The target is the 8-oxo-dGTP diphosphatase YtkD from Bacillota.

Target sequence: MLEVKFYDSVDDSLLKFAVIVSQSNGKWVFCKHKERDTYEVPGGHREAGESILETAKRELQEETGAIRFDMKPLCVYSVTGKTRVNDTGEESLGLLCYAEITEFATELHSEMEKIVLLGELPEEWTYPLIQPKLIEKYLQMKNTIDFRLRA

Starting nanobody, numbered sequentially along the chain: QVQLVESGGGLVQAGGSLRLSCAASGNIAIMHVMGWYRQTPGSQRELVATINGYFGDPAGNTNYVDSVKGRFTISGDNAKNTVYLQMSSLKPEDTAVYYCNLRQYYVVEGKEKDYWGQGTQVTVSS

Structure prediction before any mutation:
Amino acid sequence: MLEVKFYDSVDDSLLKFAVIVSQSNGKWVFCKHKERDTYEVPGGHREAGESILETAKRELQEETGAIRFDMKPLCVYSVTGKTRVNDTGEESLGLLCYAEITEFATELHSEMEKIVLLGELPEEWTYPLIQPKLIEKYLQMKNTIDFRLRA
Amino acid sequence: QVQLVESGGGLVQAGGSLRLSCAASGNIAIMHVMGWYRQTPGSQRELVATINGYFGDPAGNTNYVDSVKGRFTISGDNAKNTVYLQMSSLKPEDTAVYYCNLRQYYVVEGKEKDYWGQGTQVTVSS
Repeated sequence: MLEVKFYDSVDDSLLKFAVIVSQSNGKWVFCKHKERDTYEVPGGHREAGESILETAKRELQEETGAIRFDMKPLCVYSVTGKTRVNDTGEESLGLLCYAEITEFATELHSEMEKIVLLGELPEEWTYPLIQPKLIEKYLQMKNTIDFRLRA
Repeated sequence: QVQLVESGGGLVQAGGSLRLSCAASGNIAIMHVMGWYRQTPGSQRELVATINGYFGDPAGNTNYVDSVKGRFTISGDNAKNTVYLQMSSLKPEDTAVYYCNLRQYYVVEGKEKDYWGQGTQVTVSS
């Protein structure tokens, strides 16, 4: 019984992780695990002493190699229910962000199984009950954002 | 529920500078855009500059109308819930009432709401 909810905001101290829906040059940016043949949205858990925005920036850079990007926080989301990463099943809160990545690290050593750029959304998700919902929420909000720049 | 308080307007000679401030208080959603609009008598209020997200790469978080690019800079201070408009190389045609705007998107209700300041007069003399 897994549930995903969205919130407009919460106290920063409650935010445990950040997840960043990412695009580059019209393509989606996902992480692909070396050991699993599934895709996931870049993100990760907050470290001690970080603000949630610092977490979002660090995780994007670490997981995708992004050097130059525009990042916008979107909303809070929660997951309730037992999973491999939520042993108690208690509600856990995170920041959902969007990023447009314009430059990746130029290192020749690339963990190609770490990131992929896709023209279309994948079918095989690491978290199939969660991450498609995050993409859908971004798409709903993206259209609304575009209508805000008017006189 | 949300209040916007503008400051920093006034009279300045052409070529001069002013810095506008807008302090926001109340329930501010994660997803919001703040900006400055301006209006002269008999005209529609026009967009000047916007800012969304107050971290990371400012180039991706700001936007300007062409007539102020290179002269005006919008910035934010998240600790103070405040945005600024630094206006430089001012021209008589920049004379207007400047309004702060905050637009929020409430994810739970799926609704937008605008908040406006009272306006601050900027007068640029030749």

All structures here are predicted, and every effect comes from comparing those models rather than from measurement.

## Mutant 1

With N52E and Y106R applied, binding to the target is predicted to be enhanced. In CDR2, N52 merely rests against target K72, whereas E52 forms a salt bridge with it. In CDR3, R106 keeps the tyrosine's contact with target D8 and adds a salt bridge. Charge pairing probably helps, though we cannot divide the credit. This becomes the parent sequence.

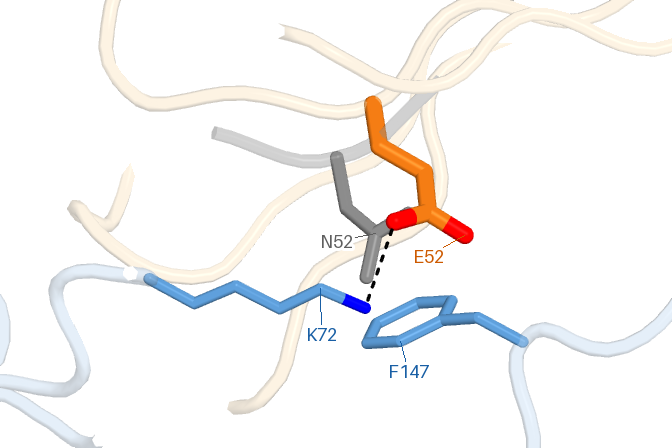
N52E beside target K72 and F147, with the old side chain gray, the new one orange and target residues blue. Each close-up shows one of several predicted models, with close polar atoms joined by dashes; a bond that most other predictions lack is treated as absent in the text.

## Mutant 2

Introducing F55L and D57Q is expected to leave binding about the same. In CDR2, L55 reaches target L53, P73 and L95, where F55 had no lasting contact. Q57 trades a salt bridge to target K57 for contact with target L53. Gain and loss may cancel, and we keep the parent sequence.

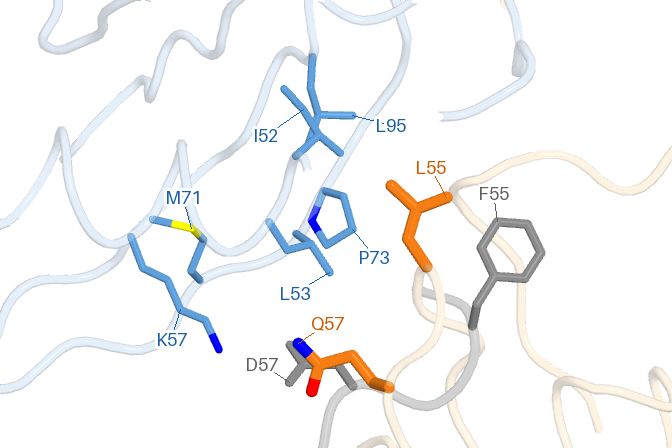
F55L and D57Q near target L53, K57, P73 and L95.

## Mutant 3

In this binder, G110D and E112L boost predicted binding. These CDR3 mutations give position 110, previously unengaged, hydrogen bonds to target Q140 and T144. L112 gives up a salt bridge with target R150 to lie against target R148 and L149. The new contacts apparently outweigh that loss, and both mutations join the parent sequence.

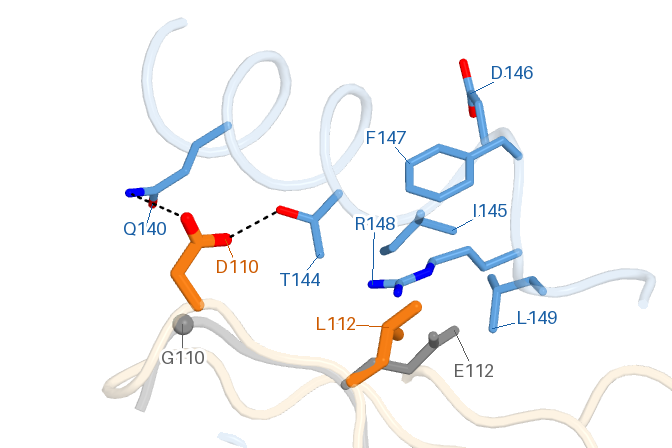
G110D and E112L near target Q140, T144, R148 and L149.

## Mutant 4

Modeling suggests that, with M31I and R103Y, the binder loses affinity. In CDR1, the shorter, branched I31 keeps target L74 and I145 but loses M141 and L149. In CDR3, Y103 touches target R148 without the arginine's hydrogen bond to its backbone. Either loss could matter, and we keep neither mutation.

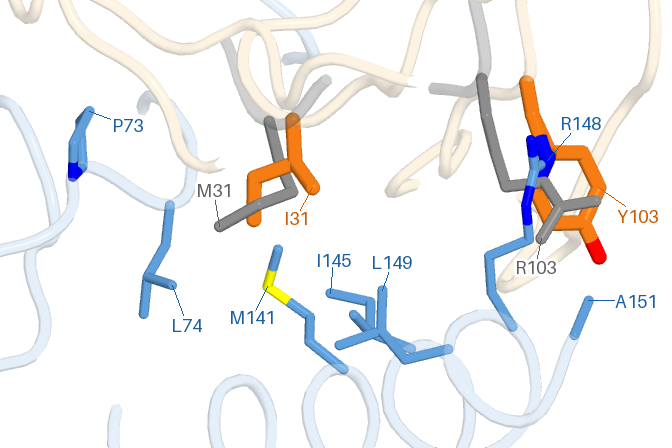
M31I and R103Y near target L74, M141, I145 and R148.

## Mutant 5

The D57Q and V108T changes hurt predicted binding. Position 57 touches target L53 either way, while T108 in CDR3 gains a hydrogen bond to target D8. However, CDR1 loosens, losing a backbone hydrogen bond to target S9 and contacts with D8 and L74. That may be the cost, and the parent sequence stays.

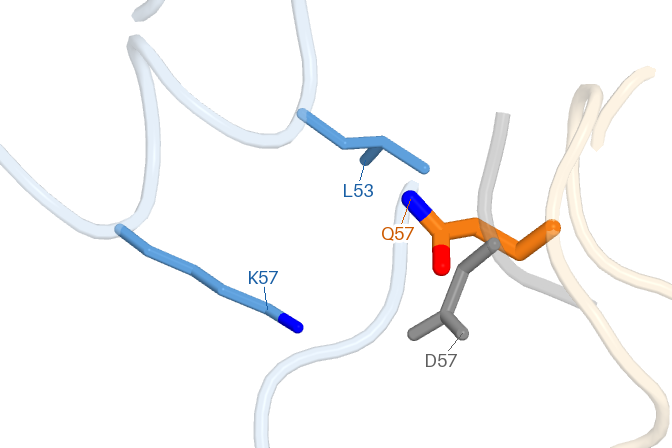
D57Q beside target L53 and K57.

## Mutant 6

With R106Y, V107N and D110N applied, predicted binding is greatly reduced. Y106 cannot form the salt bridge to target D8, and N110 loses the hydrogen bonds to target Q140 and T144. N107 makes new hydrogen bonds but gives up valine's snug fit against target F6, Y7 and C75. Polar bonds seem a poor substitute here, though all three mutations could contribute. We drop them.

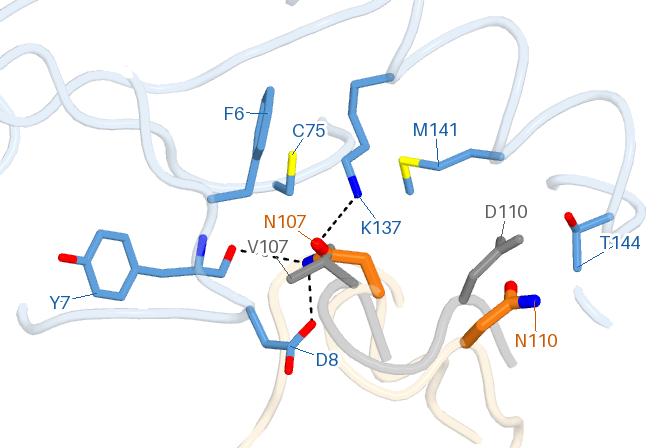
V107N and D110N near target F6, Y7, D8, C75 and T144.

## Mutant 7

Introducing N27G, Y54W and V107L is expected to lower binding. G27 loses a faint CDR1 contact with target S9, and W54 in CDR2 touches target P73 as tyrosine did. L107 adds target M141 but loses a backbone hydrogen bond to target K137, while binder R106 loses packing against target D8. Leucine may crowd this site. The parent sequence stands.

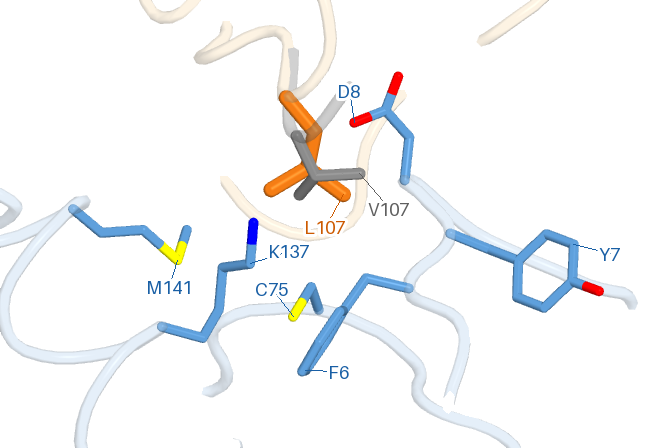
V107L among target F6, Y7, D8, C75, K137 and M141.

## Mutant 8

In this binder, F55K, Y105M and L112W sharply reduce predicted binding. K55 exchanges contacts with target D12, L15 and I52 for a hydrogen bond to S9. In CDR3, M105 only skims the target helix where tyrosine lay against M141, T144 and I145. W112 moves toward target T144, which loses its hydrogen bond from binder D110. Lost hydrophobic contact is a plausible cause, and we keep none of these.

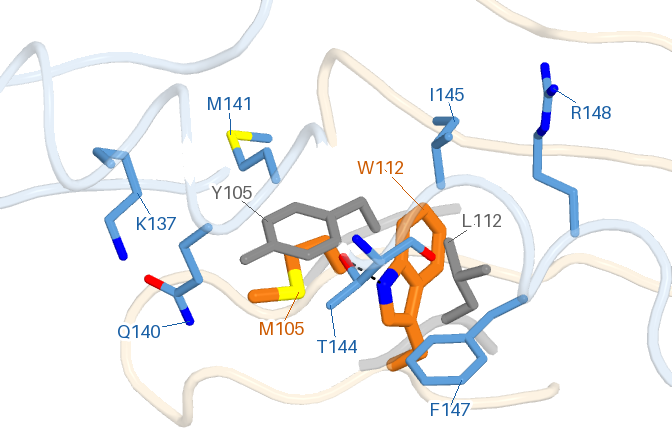
L112W and Y105M near target M141, T144 and I145.

## Mutant 9

Modeling suggests that Y54A, F55K and D110G cost the binder affinity. A54 still touches target P73, but K55 again swaps the ring's contacts for a hydrogen bond to target S9. G110 has no side chain to bond with target Q140 and T144. Those two losses are the likelier causes, and the parent sequence is unchanged.

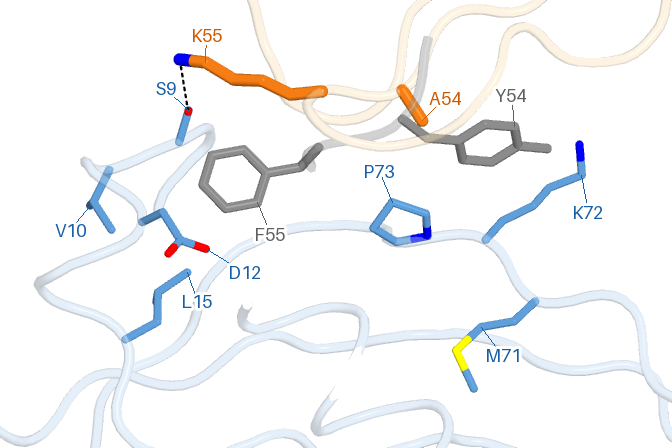
F55K and Y54A near target S9, D12, L15 and P73.

## Mutant 10

The D57L and K113Y changes are roughly neutral for predicted binding. Position 57 moves from target L53 to P73, suggesting that it tolerates a hydrophobic side chain. Position 113 in CDR3 stays clear of the target either way. We keep the parent sequence.

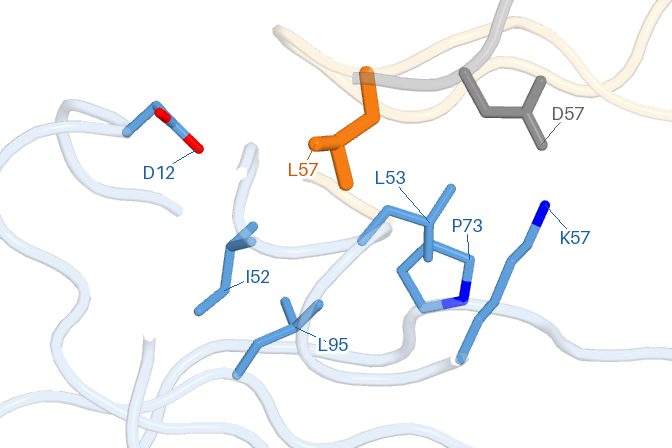
D57L near target L53 and P73.

## Mutant 11

With V33L, E52Y and V107Y applied, predicted binding is much weaker. L33 in CDR1 still touches target L149. Y52 bonds to the backbone of target P73 but forfeits the K72 salt bridge. Y107 retains valine's neighbors, yet the binder settles differently and loses CDR1 contacts with target D8 and S9. Extra bulk and lost charge may both matter, and we discard this mutant.

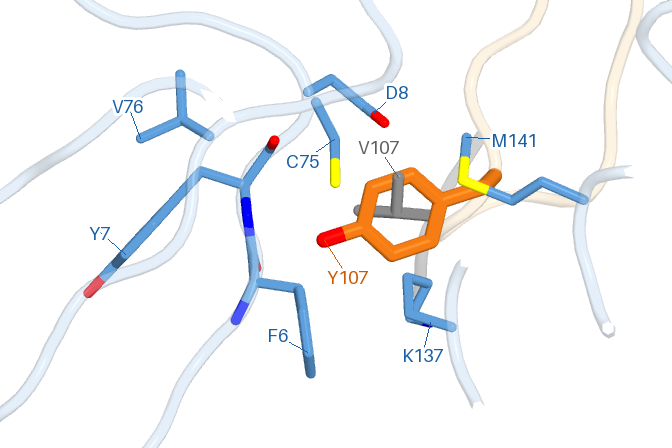
V107Y among target F6, Y7, D8, C75 and K137.

## Mutant 12

Introducing I30R and F55L is expected to lower binding substantially. In CDR1, R30 keeps the backbone pairing with target D8 and gains a salt bridge to D12, but abandons target S9, P73, L74 and C75. L55 makes no lasting contact. F55L appeared in a neutral mutant of an earlier parent, so suspicion falls on placing a charge at this largely hydrophobic patch. Neither mutation stays.

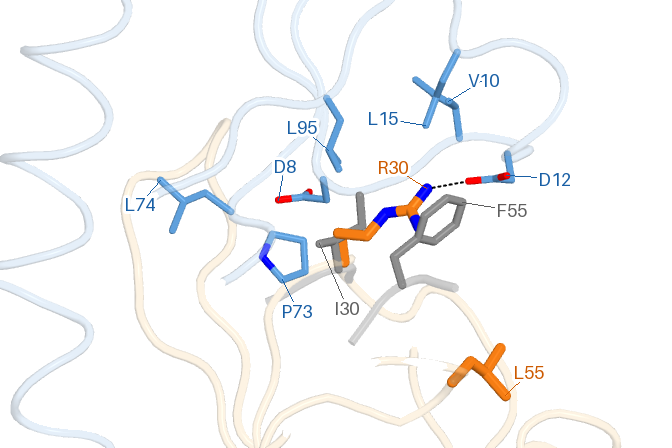
I30R and F55L near target D8, D12, P73 and L74.

## Mutant 13

In this binder, I30Q and Y54W reduce predicted binding. Q30 retains the backbone pairing and touches target P73, C75 and L95, but loses S9 and L74. W54 adds a hydrogen bond to the backbone of target M71. Again a polar side chain may suit position 30 poorly, although tryptophan could share the blame. The parent sequence remains.

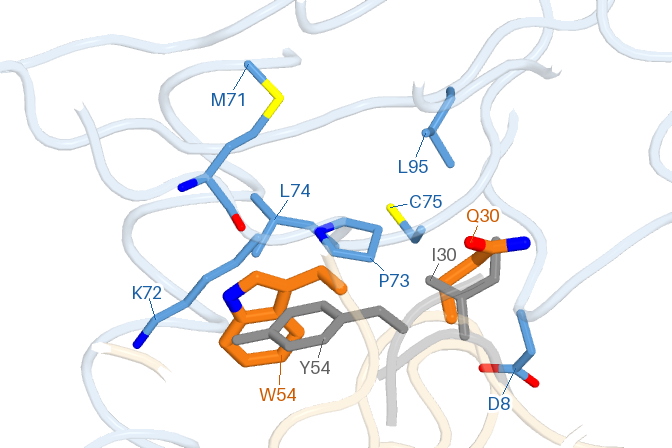
I30Q and Y54W near target M71, P73, L74 and C75.

## Mutant 14

Modeling suggests that the binder loses affinity with Y105F and R106G. F105 keeps target M141 and T144 but loses I145. G106 removes the salt bridge to target D8 and may make CDR3 floppier. Binder D110 turns from target Q140 to a salt bridge with K137, apparently without compensating. We drop both mutations.

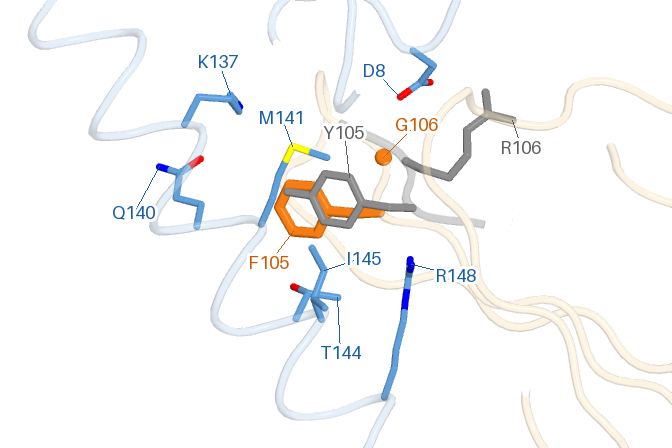
Y105F and R106G near target D8, M141, T144 and I145.

## Mutant 15

The A29S, Y54A and D57Q changes help predicted binding. In CDR1, S29 only brushes target D8 and S9, while binder I30 regains target L95. A54 leaves target P73, and Q57 makes a backbone hydrogen bond to target S51. These contacts do not clearly explain the gain, and Y54A and D57Q have each appeared in poorer mutants. All three enter the parent sequence together.

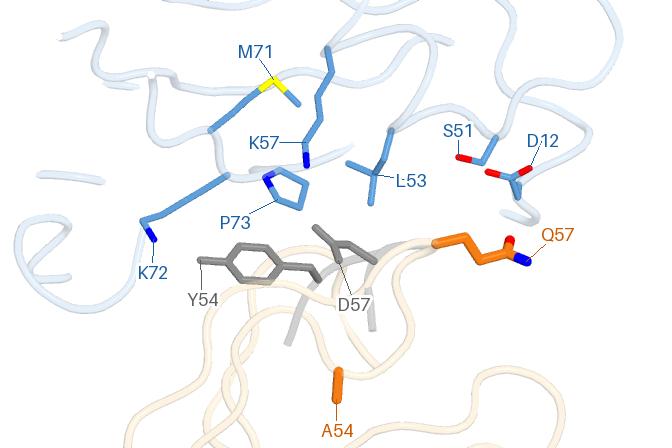
D57Q and Y54A near target S51, L53 and P73.

## Mutant 16

With V33I and T50M applied, predicted binding is essentially maintained. Neither position 33 in CDR1 nor position 50 in CDR2 holds the target, before or after, which probably explains the tolerance. The parent sequence stays.

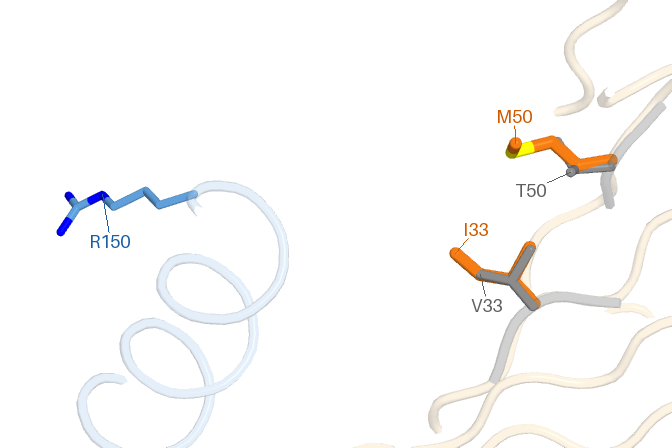
V33I and T50M with target R150.

## Mutant 17

Introducing S29L and E52D is expected to weaken binding greatly. L29 touches target D8, but neighboring binder I28 loses its backbone hydrogen bond to target S9. D52 keeps the negative charge yet loses the salt bridge to target K72, probably because it is one carbon shorter. We keep neither mutation.

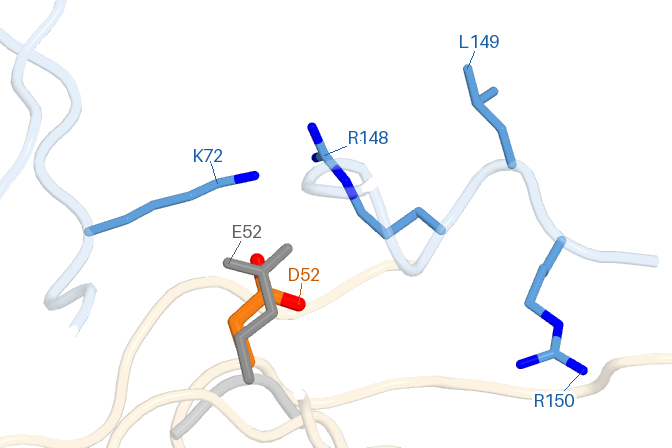
E52D beside target K72.

## Mutant 18

In this binder, V33I, R103Y and L112E reduce predicted binding. I33 stays off the target, and Y103 gains contact with target I145. E112 only grazes that residue, against which leucine sat closely. A carboxylate may suit this hydrophobic neighbor poorly, though R103Y has appeared in a weaker mutant before. We retain the parent sequence.

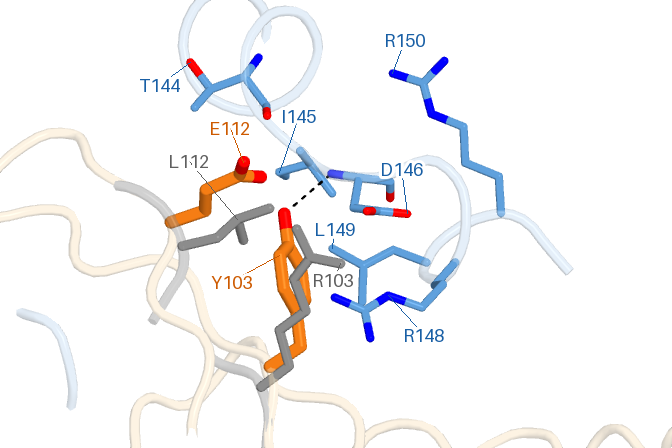
R103Y and L112E near target T144 and I145.

## What this target wants

The best design is mutant 15, carrying A29S, N52E, Y54A, D57Q, Y106R, G110D and E112L. Its modeled interface is confident, and its predicted binding is far better than the starting nanobody's.

Final sequence: QVQLVESGGGLVQAGGSLRLSCAASGNISIMHVMGWYRQTPGSQRELVATIEGAFGQPAGNTNYVDSVKGRFTISGDNAKNTVYLQMSSLKPEDTAVYYCNLRQYRVVEDKLKDYWGQGTQVTVSS

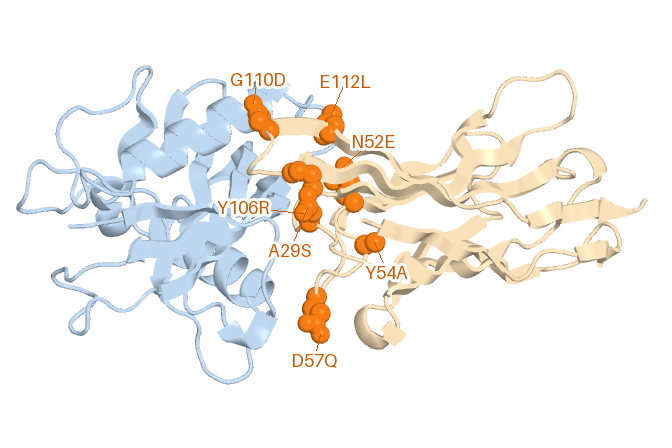
The final complex, with the target pale blue, the binder pale orange and side chains that differ from the start as orange spheres.

The predictions favor a hydrophobic center. Binder I30 covers target P73, L74, C75 and L95, and binder M31 reaches target L74, M141 and I145. A compact valine at 107 fits against target F6, Y7 and C75, while binder Y105 and L112 meet the target's surface from M141 to I145.

Around that center, they favor polar partners with the right reach: glutamate at 52 for target K72, arginine at 106 for target D8, and aspartate at 110 for target Q140 and T144. Backbone hydrogen bonds from binder I28, I30 and V107 hold target D8 and S9. Positions 33, 50, 57 and 113 appear more forgiving.

Because the mutations came in groups, the cautions are inferences. The models argue against polar side chains at 30, polar or larger ones at 107, lysine at 55, and giving up the salt bridges at 52 and 106. An added hydrogen bond rarely seems to repay the loss of a good hydrophobic fit.